The target is a secondary thiamine-phosphate synthase enzyme from Alphaproteobacteria.

Target sequence: MKQEFFDVMVDTPGKSLRDISGVIQREVSDRGFDSGLLTIWCVHTGAALLVQANADEQVTADIEAFFEELVPKVPGKYRHKPTEDDNAPSHLRSLLTQTQISIPVEQGRLPLGKVQSLFLFEHREAPKTRTLKVHYIGA

Starting binder sequence: SRSEMSVAELIRTGKILASRAWDARLRLRYEVGDEEKNRRAYRRNVRRASEYLHAAGIKAEDERLWKPDQ

Modelled complex:
Amino acid sequence: MKQEFFDVMVDTPGKSLRDISGVIQREVSDRGFDSGLLTIWCVHTGAALLVQANADEQVTADIEAFFEELVPKVPGKYRHKPTEDDNAPSHLRSLLTQTQISIPVEQGRLPLGKVQSLFLFEHREAPKTRTLKVHYIGA
Amino acid sequence: SRSEMSVAELIRTGKILASRAWDARLRLRYEVGDEEKNRRAYRRNVRRASEYLHAAGIKAEDERLWKPDQ
């Protein structure tokens, strides 16, 4: 039984859902993780983690449209006044989304359903580099 | 439409599409998800990214625009 801690760096091009399933599976494969639990922690309040359908760009477009309606970038709407006006909306988006996800590893694989992906949900408009802290425990 | 977009908007959209293509390529390489859907996503997003970046005057050979996380 082993423990490993490592970082995964993900560039985001702006507001988007990046499908990181391939990146995480690469780490599992390259590190020889066979059977255990993988925990991914997003160290940023301007981005979040989620598992969602991967089959259709329309689903991710609908998710983004939903959050734009719920937490719009509107001058004067929020008390938090940073230098960038999408900062306060990004914090509220993070309130409604997840900071971490734990995923089993079975026979060297993430057991994602056929149309299921792990996404990094970037809330900010400017390009970012996001750090994901990953912890593995198992064989 | 692309014809009404600024150069900055074209580049941003092109980079989003390029990242989707890159993500699909990794899913194919590591056998994550449905192969046929990933192949379609890859082909579609490569073509669309190239179209947007070309409209912005960006050469297709600039690998940093095609390979996020590098």

All structures and binding effects described here come from prediction rather than measurement.

## Position 22

Trp22→Ala, in the binder's first helix, is predicted to impair binding severely. Trp22 only grazes target Arg18, yet with alanine the binder cannot be placed reliably. So slight a contact hardly explains this; the indole may instead support the binder's own fold.

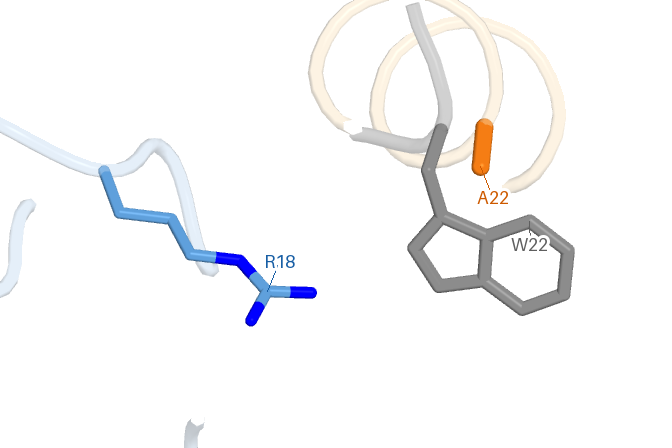
Trp22→Ala near target Arg18, with the old side chain gray, the new one orange and target residues blue. Throughout, dashed lines are the polar contacts of just the one model drawn; the description keeps to bonds found in a majority of the models.

## Positions 12 and 69

Arg12→Met/Asp69→Ser ranks far worse, leaving no dependable docking. In the first helix, Arg12 brushes target Pro13 and Glu125. Asp69, in the binder's tail, lies against target Val10, hydrogen-bonds to the Asp11 backbone and pairs with Arg18. Both changes remove a charge, and either could be responsible.

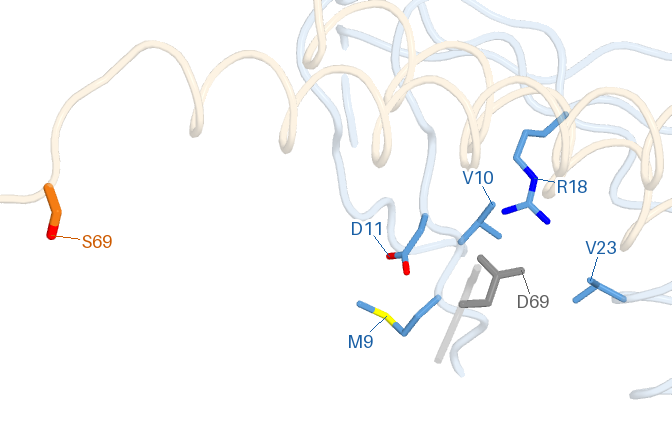
Asp69→Ser, overlaid on the parent pose, near target Val10, Asp11 and Arg18.

## Positions 34 and 45

With Asp34→Tyr/Asn45→Gln, the modelled interface deteriorates sharply. Asp34, in the loop between helices, forms a salt bridge with target Lys114, while Asn45 in the second helix hydrogen-bonds to target Glu57. Tyrosine lacks the charge and glutamine may overreach, but no convincing complex remains to tell us which matters.

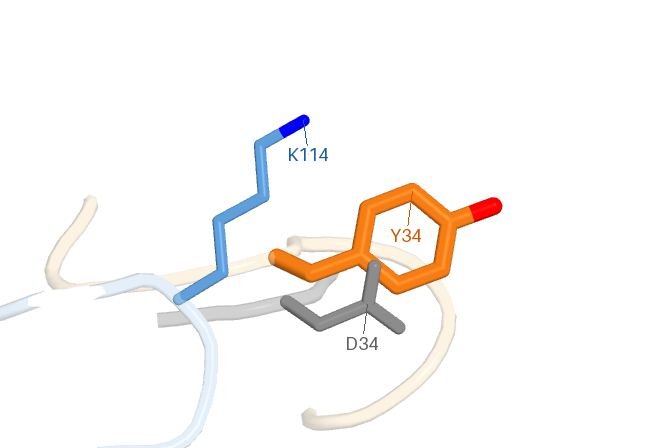
Asp34→Tyr beside target Lys114.

## Positions 44 and 48

Arg44→Gln/Arg48→Ile ranks about level with the parent sequence, which is retained. Both second-helix arginines form salt bridges with target Glu57, and neither replacement holds a steady contact. The tail's bridge to target Arg18 also goes. Binder Arg20 and Asn45 still engage Glu57, which may make these two arginines redundant.

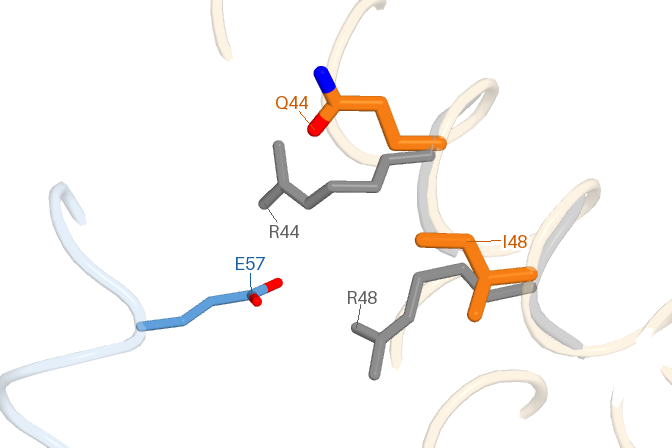
Arg44→Gln/Arg48→Ile near target Glu57.

## Positions 27 and 31

Arg27→Pro/Glu31→Phe is expected to hurt badly, and the docking becomes uncertain. Arg27 rests against target Asp19 and pairs with its charge; Glu31, in the loop, hydrogen-bonds through its backbone to target Arg109. Proline removes the salt bridge and probably distorts the first helix, though phenylalanine may share the blame.

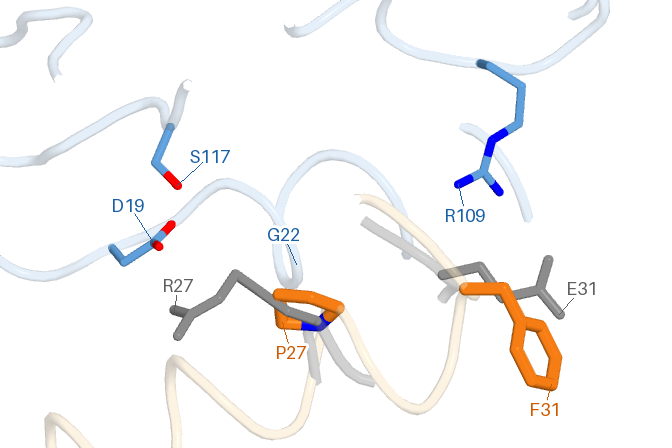
Arg27→Pro/Glu31→Phe, overlaid on the parent pose, near target Asp19 and Arg109.

## Positions 33 and 44

Gly33→Glu/Arg44→Lys ranks far worse, with no trustworthy placement. Gly33 only skims target Lys114, and lysine preserves the charge that Arg44 offers target Glu57. Since the Arg44 bridge was dispensable earlier, I suspect the loop needs glycine's backbone freedom.

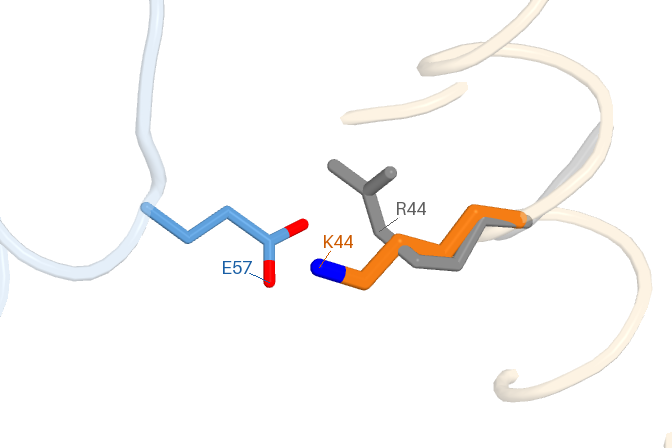
Arg44→Lys, overlaid on the parent pose, beside target Glu57.

## Positions 30 and 31

The modelled interface deteriorates drastically with Tyr30→Phe/Glu31→Phe, and no clear binding mode survives. Tyr30 ends the first helix, lying across target Gln25, Arg26 and Ser29; like Glu31, it bonds to target Arg109 through its backbone. Phenylalanine keeps the ring at 30, so the recurring Glu31→Phe is the likelier culprit, perhaps because it removes a negative charge near Arg109.

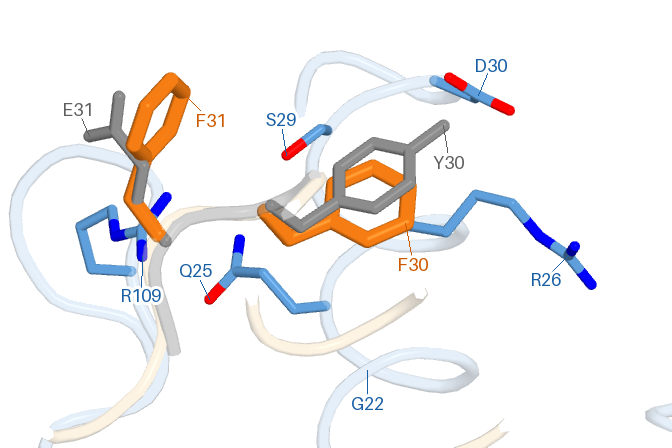
Tyr30→Phe/Glu31→Phe, overlaid on the parent pose, near target Gln25, Arg26, Ser29 and Arg109.

## Position 69

Asp69→Gly is predicted to leave binding essentially unchanged and is not adopted. Glycine gives up the contacts with target Val10 and Arg18 but makes a backbone hydrogen bond to Asp11. It also removes a negative charge beside Asp11, possibly offsetting the losses. This shifts suspicion for the Arg12→Met/Asp69→Ser result toward position 12.

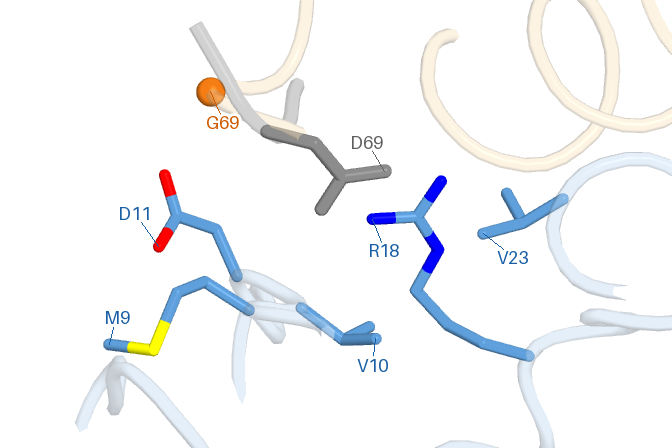
Asp69→Gly near target Val10, Asp11 and Arg18.

## Positions 30 and 37

Tyr30→Trp/Lys37→His is predicted to improve binding and becomes the parent sequence. Tryptophan keeps tyrosine's contacts with target Gln25, Arg26, Ser29 and Arg109 while offering a broader ring. In the second helix, Lys37 only brushes target Ala55 and Val115, whereas histidine settles against Ala55 and hydrogen-bonds to the Asn54 backbone. Either change, or both, could supply the gain.

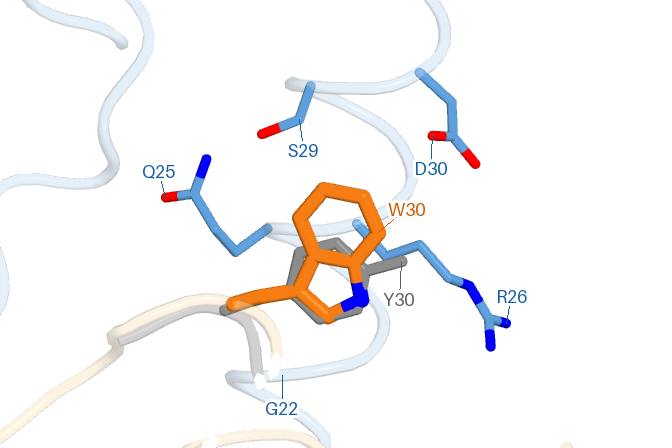
Tyr30→Trp against target Gln25, Arg26 and Ser29.

## Positions 26 and 69

Leu26→Phe/Asp69→Glu ranks much the same, so the parent sequence stays. Leu26, in the first helix, covers target Gly22 and Val23; phenylalanine does too, and also reaches Arg26. The longer Glu69 loses the bonds to target Asp11 and Arg18. The effects may cancel, or both may be small.

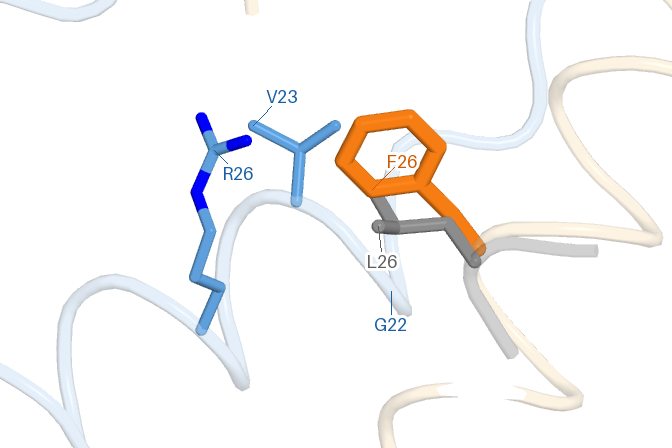
Leu26→Phe against target Gly22, Val23 and Arg26.

## Position 23

Asp23→Leu is expected to hurt greatly. From the first helix, Asp23 forms a salt bridge with target Arg18, sits against Asp19 and hydrogen-bonds to its backbone. Leucine is similar in shape but can make neither polar bond, which probably explains why the binder finds no reliable position.

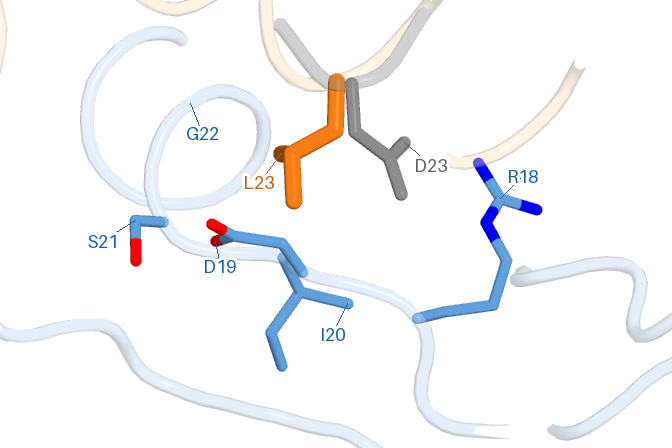
Asp23→Leu, overlaid on the parent pose, near target Arg18 and Asp19.

## Position 23 again

Asp23→Arg ranks far worse, also without a credible complex. Arginine might seem a partner for target Asp19, but it brings a long, positive side chain toward Arg18 and cannot replace the carboxylate as a hydrogen-bond acceptor. Polarity alone appears insufficient.

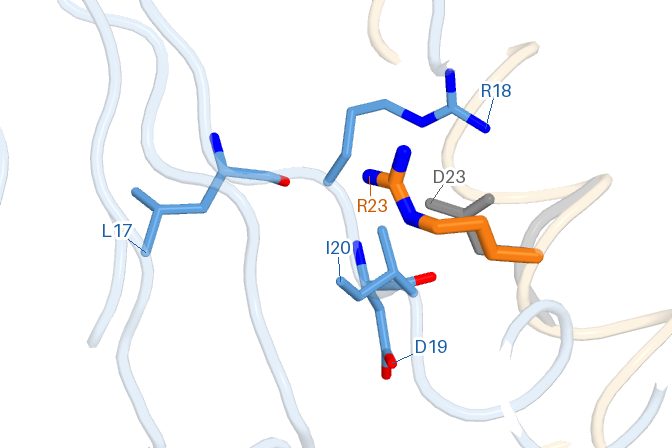
Asp23→Arg, overlaid on the parent pose, near target Arg18 and Asp19.

## Positions 23 and 26

Asp23→Phe/Leu26→Arg is predicted to impair binding heavily, and the docking is again unresolved. Phenylalanine cannot reproduce the bonds to target Arg18 and Asp19, while arginine puts a charge where leucine covered Gly22 and Val23. Losing Asp23 could suffice, so we learn little about position 26.

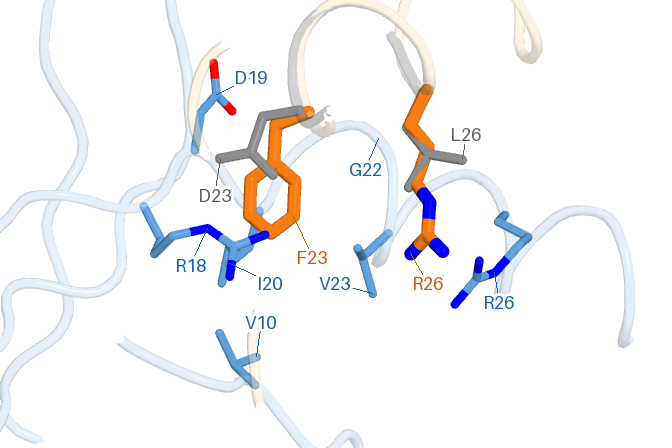
Asp23→Phe/Leu26→Arg, overlaid on the parent pose, near target Arg18, Asp19, Gly22 and Val23.

## Positions 16 and 26

With Ile16→Met/Leu26→Tyr, the modelled interface deteriorates. Tyrosine keeps the contacts with target Gly22 and Val23, and both touches and hydrogen-bonds to Arg26. However, Ile16 in the first helix fits against target Pro13 and Ser16, which flexible methionine only grazes, and binder Asp69 loses its bonds to Asp11 and Arg18. Looser packing may outweigh the new hydrogen bond.

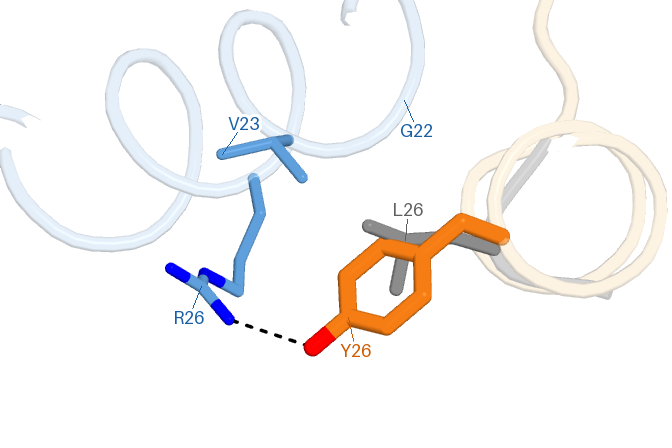
Leu26→Tyr against target Gly22, Val23 and Arg26.

## Position 19

Ser19→Phe ranks better and is carried into the parent sequence. This first-helix serine touches only target Arg18, whereas phenylalanine spans Asp11, Thr12, Pro13 and Arg18. The ring seems to fill unused space, with proline and the arginine's aliphatic stem offering suitable nonpolar surfaces.

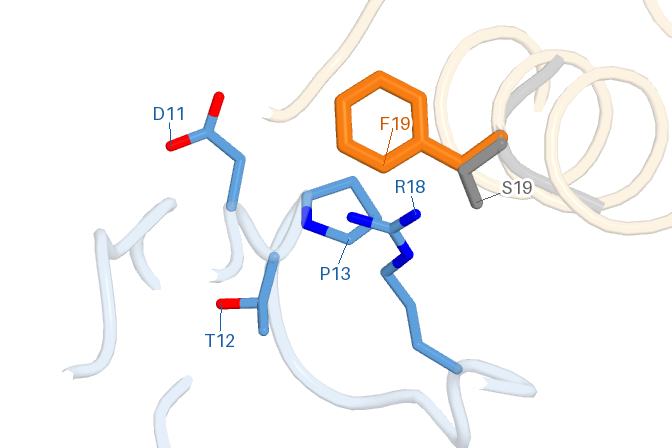
Ser19→Phe against target Asp11, Thr12, Pro13 and Arg18.

## Positions 19 and 27

Phe19→Glu/Arg27→Thr is expected to hurt substantially. Glutamate still touches target Pro13 and Arg18 but loses Asp11 and Thr12, and short, neutral threonine gives up the salt bridge to Asp19. Binder Glu31 trades its backbone bond to target Arg109 for a salt bridge, while binder Arg20 loses its bridge to Glu57. Both changes plausibly contribute.

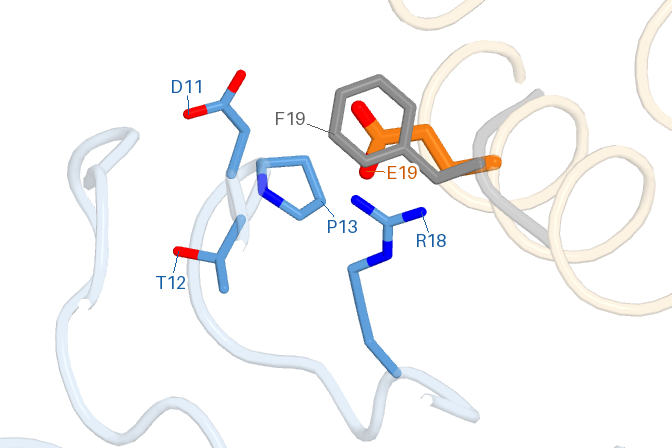
Phe19→Glu near target Asp11, Thr12, Pro13 and Arg18.

## Position 26

Leu26→Val ranks far worse. Valine makes no lasting contact where leucine met target Gly22 and Val23. The binder shifts, separating its Trp30 from target Gln25 and its Pro68 from Arg18. Valine is probably too short, and its β-branching is less suited to a helix.

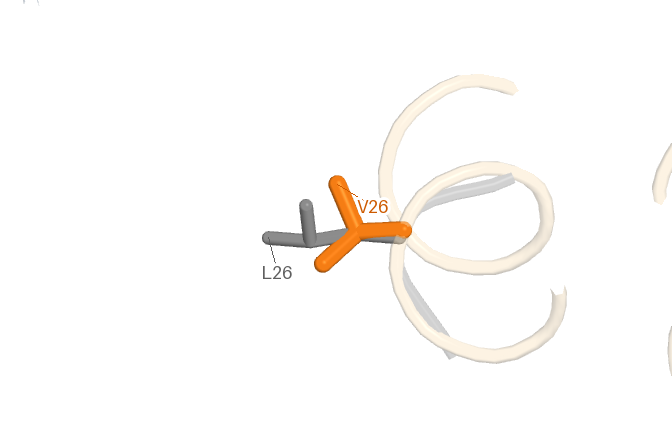
Leu26→Val, with the parent binder overlaid on the new pose and no target residue close enough to draw.

## Positions 68 and 69

Pro68→Lys/Asp69→Asn is predicted to impair binding markedly. In the parent's tail, Pro68 lies against target Arg18, and Asp69 bonds to Asp11 and Arg18; neither replacement keeps a steady contact. The binder moves, loosening its Ile16 and Phe19 from the target's Asp11–Pro13 stretch. Because position 69 tolerated glycine and glutamate in earlier backgrounds, I suspect the loss of proline's rigidity or the added positive charge near Arg18.

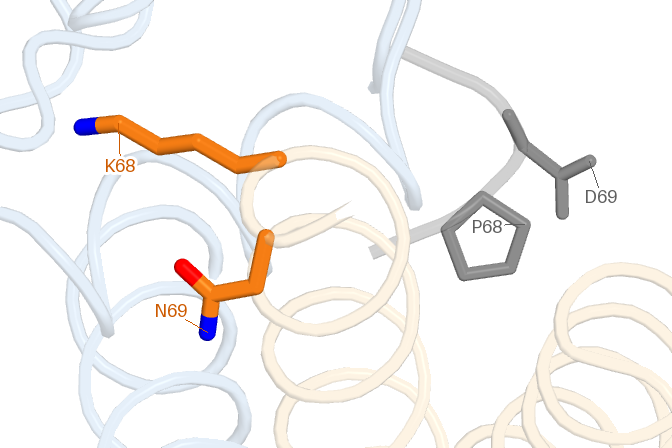
Pro68→Lys/Asp69→Asn, with the parent binder overlaid on the new pose and no target residue close enough to draw.

## What the predictions favor

The best design carries Ser19→Phe/Tyr30→Trp/Lys37→His. It ranks far better than the start, and its interface is predicted with confidence.

Final binder sequence: SRSEMSVAELIRTGKILAFRAWDARLRLRWEVGDEEHNRRAYRRNVRRASEYLHAAGIKAEDERLWKPDQ

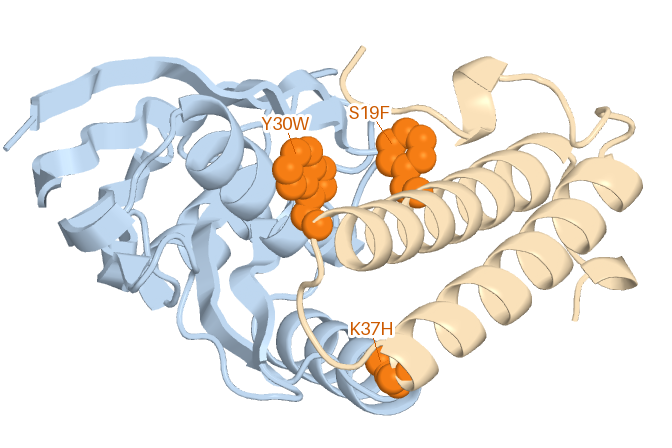
The final complex, with the target pale blue, the binder pale orange and side chains that differ from the start as orange spheres.

The binder's first helix carries most of the modelled interface. The predictions favor aspartate at 23 for target Arg18 and Asp19, an aromatic ring at 19 over Asp11–Pro13, and leucine, or possibly phenylalanine, at 26 over Gly22 and Val23. Trp30 against target Gln25, Arg26 and Ser29 is favored together with His37 at the Asn54 backbone. Ile16 beside target Pro13 and Arg27 opposite Asp19 look worth keeping, although neither was changed alone.

Avoid nonpolar or positive replacements for binder Asp23, shortening Leu26 to valine, and stripping away Trp22. Paired changes also suggest caution at binder Arg12, Glu31, Gly33, Asp34, Asn45 and Pro68. Binder Arg44, Arg48 and Asp69 appear more forgiving despite their salt bridges, so the predictions favor preserving the first helix's fit over accumulating peripheral charge pairs.